Client: The target is the large subunit of a phage terminase from Bacillota, possibly a single domain of it.

Target sequence: MKKYGSQTPTKSVILDYKKSLGNEAVELYKKTGRSPFPWQEKMVNDLFAINDEKLWTHSKFGYAVPRRNGKTEVVYMAELWGLFNGLNILHTAHRISTSHSSFEKMKKYLEDMGLVDKENFTSIKAKGQERIELTEHGGVIQFRTRTSTGGLGEGFDMLIIDEAQEYTDDQESALKYTVTDSDNPMTISYWEQAISRCSQSIKAN

Starting minibinder: MSEDDDEFDRIWRELDALIAPLAGAPGFDGHIIAVVPPRNATPEQRKRWLELAREVLRDLRELRDEIQEANR

A model of the two together, with the target as the first chain:
């Protein structure tokens, strides 16, 4: 049996940078009682690279990692940072179960940080339209399937494309404009791994 | 400016088309990262990005071909 992964080098298109906000994201993540693996910490620093004007060095950041221990943790670090910095975040997925899982995970992380629902944040649990808003910092995250994003009239600062292998050109055309009015827009995409339930379970959309 | 944006979008779509099936391939355990610079990227950053992206596209195509041959 051939072992493709063990002999496949990492392939990356990353621009050079001198500064990053990644350590801020890591410090927030640690308040959940978790620590990132070194590769996750490096990746969130690459993701949050900034120039001297504090604008993102990478307006789109896409990644595929095969490790079951945390491809989504990188995006959760970015989302936590965004929430605590007042960003408006749209987290999209192909399947409603994936969207719901991300909502539950973010709510749990906020609770692990000591925040209380209906006091420090407001959560709305509605299939395919789940939402969390922080009271103090004002960050907002909405969790949608990509077919349920029609009718969104507001702009976003951060767009997440979960299950990017299911992301169609038509969906991209509809969604890419959601961040164009932001002063510092970011899109994060990640592709499912072979061991991911979505990759292996056949997309039942 | 619009010419550069079109080329970035085209290259991103090519990267996406290669990355998605590789990420799902049995036994693949490499990390792939691909970025797009912002609209206000400097000419040097744009040039550097294009060089890197073309190199990675070539490498991913070779990897795809190797995996396809191994699974023949």
């Amino acid at each position: 049996m051939k072992k493709y992964g063990s002999q496949t080098p990492t392939k990356s298109v990353i621009l050079d940078y001198k500064k990053s906000l990644g350590n801020e994201a890591v410090e927030l993540y640690k308040k959940t009682g978790r620590s990132p693996f070194p590769w996750q910490e490096k990746m969130v620093n690459d993701l949050f690279a900034i120039n001297d004007e504090k604008l993102w060095t990478h307006s789109k950041f896409g990644y595929a990692v095969p490790r079951r221990n945390g491809k989504t943790e990188v995006v959760y670090m970015a989302e936590l940072w965004g929430l605590f910095n007042g960003l408006n975040i749209l987290h999209t997925a192909h399947r409603i179960s994936t969207s719901h899982s991300s909502f539950e995970k973010m709510k749990k992380y906020l609770e692990d940080m000591g925040l209380v629902d209906k006091e420090n944040f407001t959560s709305i649990k509605a299939k395919g339209q789940e939402r969390i808003e922080l009271t103090e910092h004002g960050g907002v995250i909405q969790f949608r399937t990509r077919t349920s994003t029609g009718g969104l009239g507001e702009g976003f600062d951060m767009l997440i494309i979960d299950e990017a292998q299911e992301y169609t050109d038509d969906q991209e055309s509809a969604l890419k404009y959601t961040v164009t009015d932001s002063d510092n827009p970011m899109t994060i995409s990640y592709w499912e791994q072979a061991i991911s339930r979505c990759s292996q379970s056949i997309k039942a959309n | 400016m619009s010419e550069d944006d079109d080329e970035f979008d085209r290259i991103w779509r090519e990267l996406d088309a290669l990355i998605a099936p590789l990420a799902g391939a049995p036994g693949f355990d490499g990390h792939i990262i691909a970025v797009v610079p912002p609209r206000n990227a400097t000419p040097e950053q744009r040039k550097r990005w294009l060089e890197l992206a073309r190199e990675v596209l070539r490498d991913l195509r070779e990897l795809r071909d190797e995996i396809q041959e191994a699974n023949r």

Consultant: All structures and binding effects here come from computation rather than measurement.

Client: The first trial makes the replacements D9N and G24V in the binder's first helix, where Asp9 grazes target Lys176 and Gly24 grazes target Ala194. What happens?

Consultant: Predicted affinity is lower. Val24 rests against target Arg197, Asn9 only brushes target Lys60, and binder Leu63 leaves target Thr8. These small changes don't clearly explain the decline. The starting design remains the parent, the best so far, on which each trial builds.

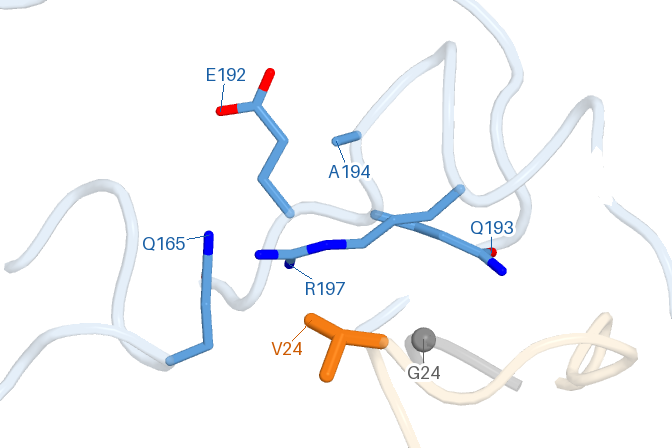
G24V near target Gln193, Ala194 and Arg197, with the old side chain gray, the new one orange and target residues blue. Throughout, dashed lines are the polar contacts of just the one model drawn; the text goes by what most predictions agree on, which may be fewer bonds.

Client: What about G24V with I32R? Ile32, in the binder's strand, pairs its backbone with target Ala64.

Consultant: That design is far less likely to bind, by the model, and has no reliable pose. A long, charged arginine may disturb the strand pairing, though there are no dependable contacts to check.

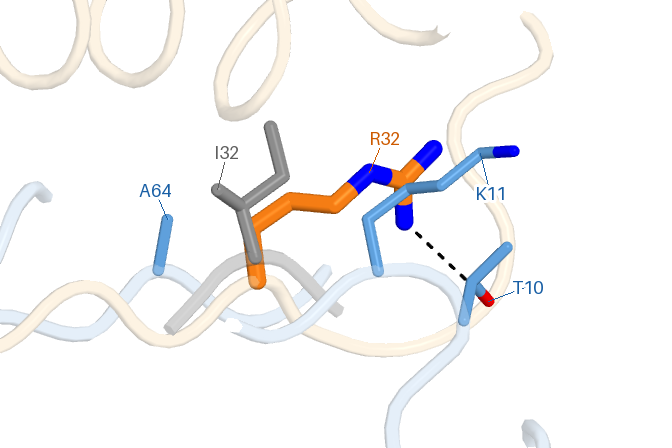
I32R with target Thr10, Lys11 and Ala64.

Client: Next are I19W and W49Y. In the first helix, Ile19 lies against target Trp191; in the second, Trp49 covers target Val13 and Leu15.

Consultant: The modelled interaction gets much weaker. Trp19 keeps target Trp191 and reaches Gly62, but Tyr49 loses target Val13, and binder Arg48 leaves target Leu15. Crowding beside the strand or poorer hydrophobic cover could be responsible.

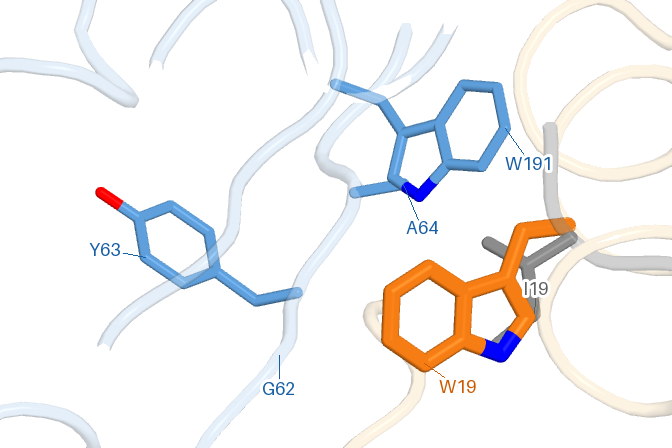
I19W with target Gly62, Ala64 and Trp191.

Client: And V36M with R72A? Strand residue Val36 makes backbone bonds to target Ser59 and Lys60 and leans on that lysine. Arg72, ending the binder, has no lasting contact.

Consultant: The pair is computed to be favorable and becomes the parent. Met36 keeps the backbone pairing and Lys60 packing, while Ala72 stays free. Binder Phe28 moves from target Thr8 to Val65, and binder Val56 gains target Ser12. Flexible methionine may suit the lysine's hydrocarbon stem, but neither replacement is tested alone.

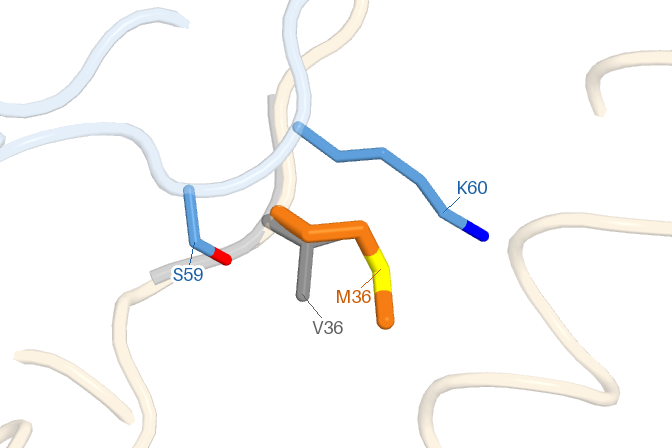
V36M with target Ser59 and Lys60.

Client: How about F28E and L63V? Loop residue Phe28 sits on target Val65 and Pro66, and Leu63, in the second helix, on target Tyr4.

Consultant: Predicted affinity is much lower. Glu28 makes no stable contact, Val63 merely skims target Gln7 and Pro9, and binder Val35 loses its backbone pairing with target Val13. A carboxylate is probably a poor substitute for a ring on that nonpolar patch.

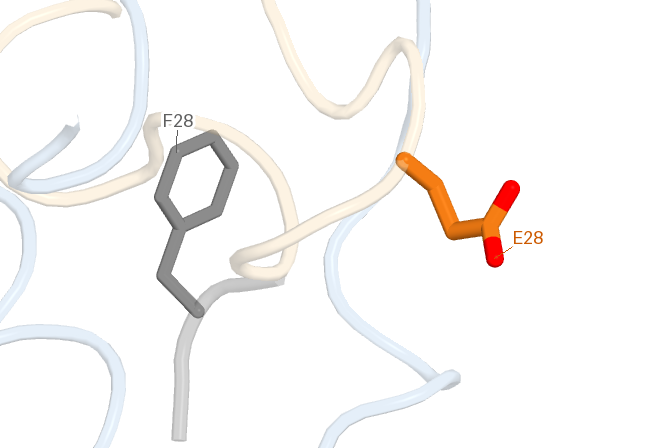
F28E, with the old binder laid onto the new pose and no target residue close enough to draw.

Client: Now H31P and L52Q. Loop residue His31 touches target Thr10, Trp39 and Val65 and pairs with the Lys11 backbone. Leu52, in the second helix, contacts target Val13.

Consultant: These are computed to be strongly unfavorable. Pro31 keeps the backbone bond but loses the side-chain packing, while Gln52 retains target Val13 and bonds to the Ile14 backbone. Leaving the pocket by target Trp39 unfilled is the likelier cause.

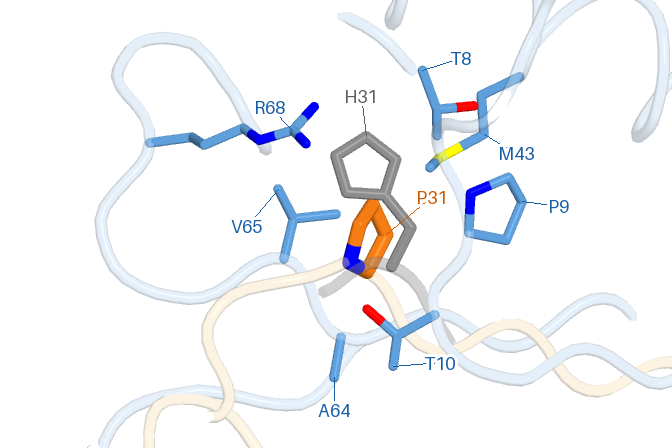
H31P with target Thr10, Met43, Val65 and Arg68.

Client: What of M36I and L52Y, where Met36 meets target Ser59 and Lys60, and Leu52 meets target Val13?

Consultant: The modelled interaction gets far weaker. Both new residues keep those partners, though binder Val56 loses target Ser12. The contacts don't account for so large a drop.

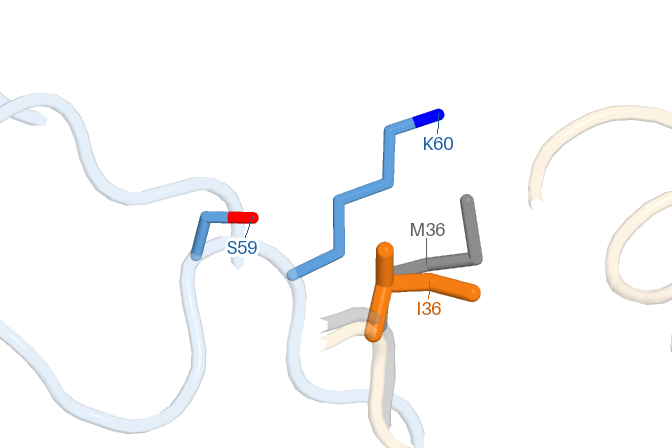
M36I with target Ser59 and Lys60.

Client: Then A34V and L52K? Strand residue Ala34 pairs its backbone with target Gly62, and Leu52 rests on target Val13.

Consultant: Predicted affinity is about the same, so the parent stays. Val34 adds packing against target Gly62 and Trp191, but binder Trp12 loses Trp191. Lys52 keeps target Val13 and bonds to the Ile14 backbone. Gains and losses may cancel.

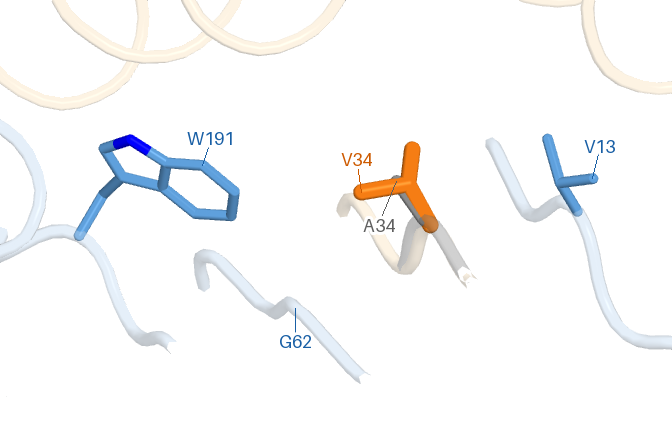
A34V with target Val13, Gly62 and Trp191.

Client: Consider V35N and D59K. Strand residue Val35 pairs with target Val13 and nestles against it, His58 and Phe61. Asp59, in the second helix, forms a salt bridge with target Lys11.

Consultant: Binding is much less likely, by the model, and the pose shifts. Asn35 barely reaches target Leu15, Thr57 and His58, Lys59 moves to target Val13, and binder Trp12 and Asp16 lose target Trp191. Asparagine may fit the site poorly, and the charge reversal sacrifices the salt bridge.

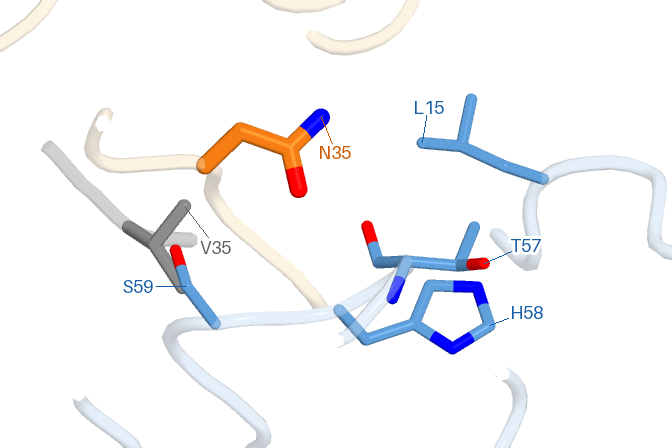
V35N with target Leu15, Thr57, His58 and Ser59, the old binder laid onto the new pose.

Client: What about V35K with R64A? Val35 has those same partners, and Arg64, in the second helix, just grazes target Asn205.

Consultant: This is computed to be very unfavorable, and no trustworthy pose emerges. Since Arg64 touches so little, the likelier problem is a long, charged lysine in the snug site by target Phe61.

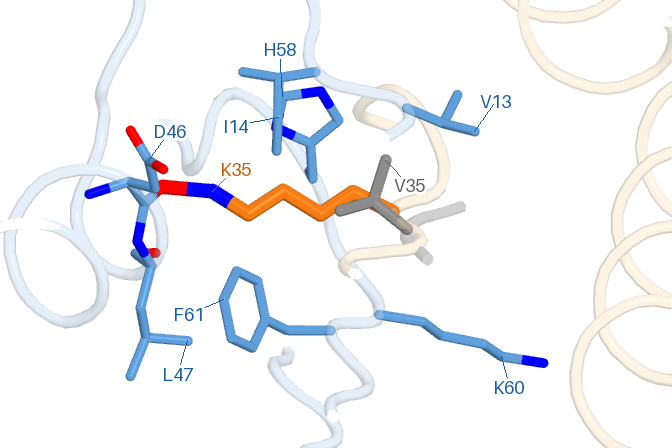
V35K with target Val13, Asp46, His58 and Phe61.

Client: And H31M with V35T? His31 lies against target Thr10, Trp39 and Val65, and Val35 against target Val13, His58 and Phe61.

Consultant: Predicted affinity is much higher, making this the parent. Met31 keeps histidine's partners and adds target Met43 and Arg68, suggesting that a flexible nonpolar chain fills the pocket better. Thr35 retains target His58 and Phe61 and hydrogen-bonds to the Val13 backbone. Unlike asparagine or lysine, threonine preserves valine's branched shape. The two replacements' shares can't be separated.

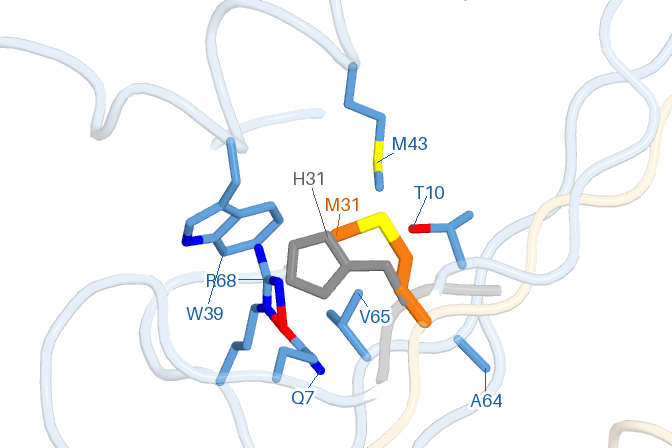
H31M with target Thr10, Trp39, Met43, Val65 and Arg68.

Client: Next, D16Y and L52W. Asp16, in the first helix, touches and hydrogen-bonds to target Trp191, while Leu52 touches target Val13.

Consultant: The modelled interaction gets weaker. Tyr16 lies against target Tyr167, Ser189 and Trp191, its hydrogen bond now going to Ser189. Trp52 spreads across target Ser12 to Ile14. However, binder Trp12 loses target Trp191 and binder Met31 slips from target Thr10 toward Pro9, so the added bulk may displace existing packing.

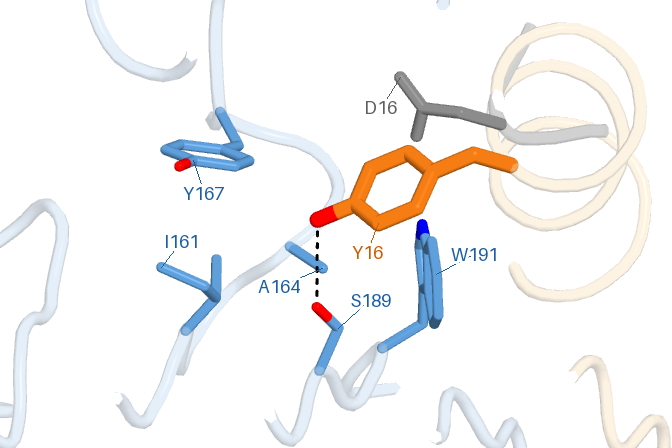
D16Y with target Tyr167, Ser189 and Trp191.

Client: How do M36K and L52V fare? Met36 pairs with target Ser59 and Lys60, and Leu52 contacts target Val13.

Consultant: They are computed to be unfavorable. Those contacts persist, but binder Phe28 loses target Pro66, and binder Val56 loses target Lys11 and Ser12. Placing a positive charge beside target Lys60 may contribute.

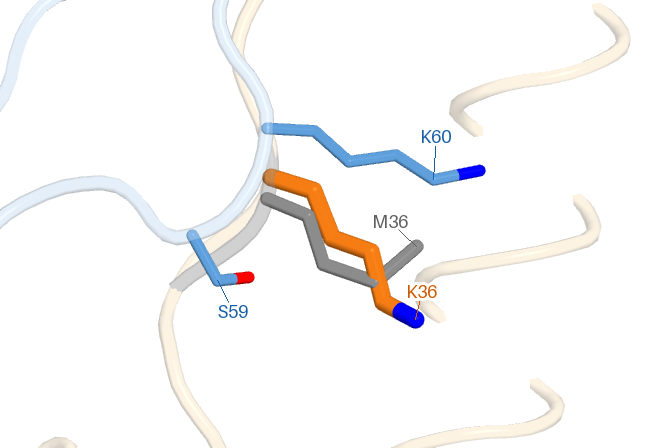
M36K with target Ser59 and Lys60.

Client: And A23V with I67L? Ala23, in the first helix, touches target Trp191. Ile67, in the second, has no persistent contact.

Consultant: Predicted affinity is essentially unchanged, and the parent stays. Val23 extends to target Glu192 and Gln193, while Leu67 remains unengaged. There seems to be room here, but little reward for filling it.

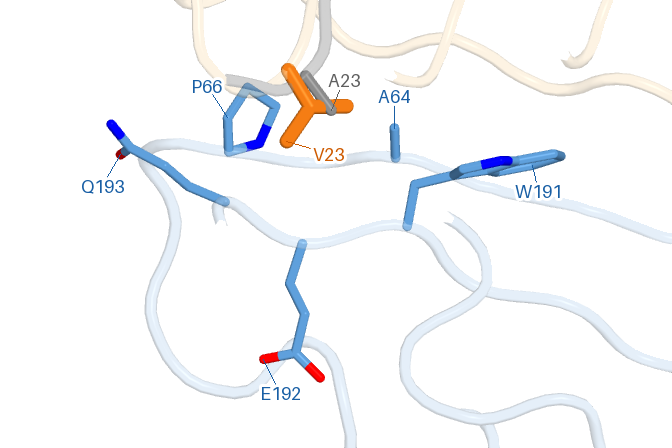
A23V with target Trp191, Glu192 and Gln193.

Client: What about F28V and A34S? Phe28 rests on target Pro66, and Ala34 pairs with target Gly62.

Consultant: The design is less likely to bind, by the model. Val28 only skims target Thr8, Pro66 and Arg67. Ser34 keeps its pairing, but binder Trp12 loses target Trp191, Asp16 its hydrogen bond there, and Met31 its contact with target Met43. As with glutamate, losing the ring at 28 may matter, though serine could share the blame.

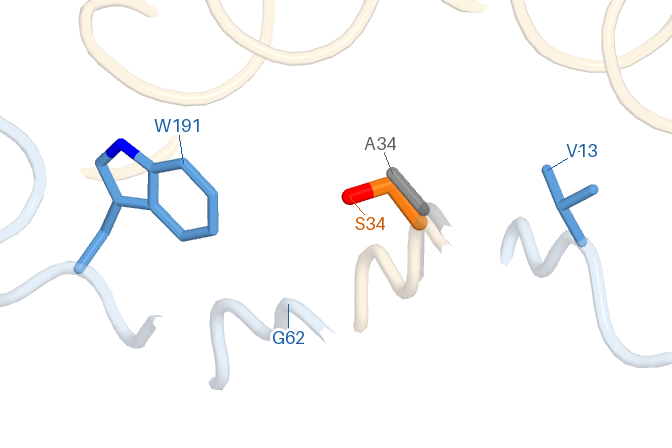
A34S with target Val13, Gly62 and Trp191.

Client: Now D16E with G24V. Asp16 hydrogen-bonds to target Trp191, and Gly24 brushes target Gln193.

Consultant: The modelled interaction holds about level, so neither is kept. Glu16 touches target Trp191 without the hydrogen bond and approaches the like-charged target Glu172. Val24 settles against Gln193, perhaps compensating. Its tolerance here hints that its partner replacements drove the earlier declines, although the parent differs.

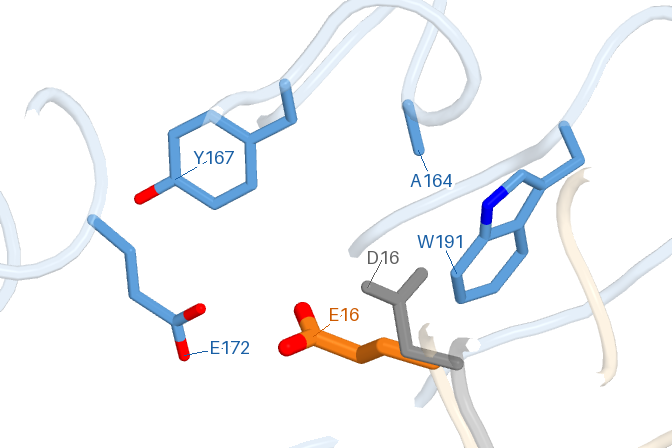
D16E with target Tyr167, Glu172 and Trp191.

Client: And R13G with D16S? Arg13, in the first helix, grazes target Asp169, while Asp16 bonds to target Trp191.

Consultant: Predicted affinity stays roughly where it is. Gly13 has no steady partner, Ser16 hardly touches target Trp191, and binder Trp12 loses it. The Asp16 hydrogen bond therefore looks dispensable.

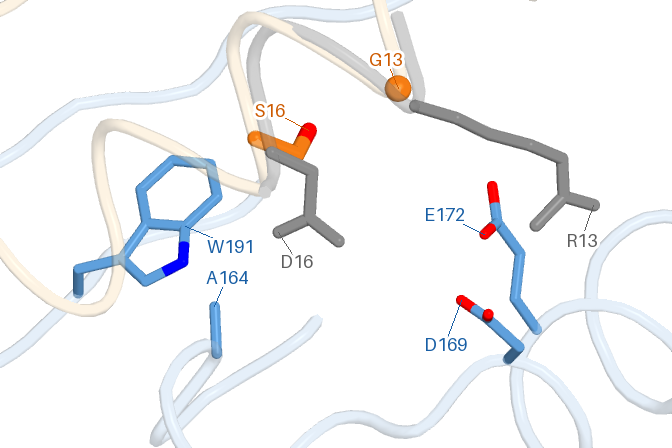
D16S and R13G with target Asp169, Glu172 and Trp191.

Client: Which design is best overall?

Consultant: The one carrying H31M, V35T, V36M and R72A, with a confidently modelled interface and much higher predicted affinity than the start.

Its sequence: MSEDDDEFDRIWRELDALIAPLAGAPGFDGMIIATMPPRNATPEQRKRWLELAREVLRDLRELRDEIQEANA

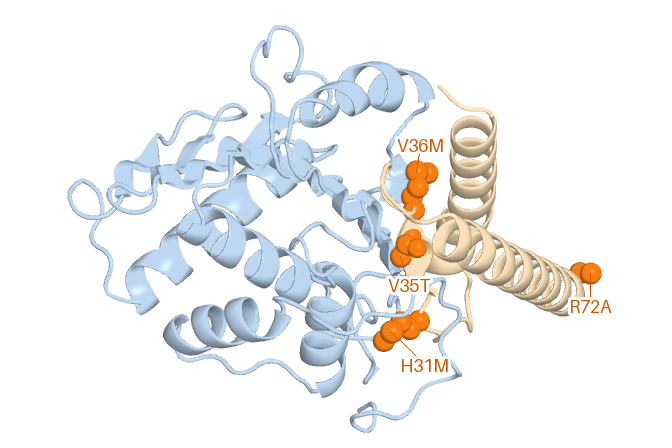
The final complex, target pale blue and binder pale orange, with side chains that differ from the start as orange spheres.

Client: So what does this target want from a binder?

Consultant: The predictions favor a strand, around binder positions 31 to 36, that bonds to the backbones of target Lys11 and Val13 on one side and target Ser59 to Ala64 on the other. Along it, they favor flexible, nonpolar Met31 by target Trp39 and Met43, hydrophobic Ile33 against target Ile14 and Phe61, small, branched Thr35 by target His58 and Phe61, and uncharged Met36 on target Lys60.

Around that core, the favored design keeps aromatic Phe28 on target Pro66, Trp12 and Ile19 on target Trp191, and Trp49 and Val56 over target Val13. Positions 16, 23 and 24 tolerate modest changes.

The predictions argue against proline at 31, arginine at 32, asparagine or lysine at 35, lysine at 36 or 59, removing the ring at 28, and bulky aromatics at 16, 19 or 52. Each of those comes paired with another replacement, so the individual warnings remain inferences.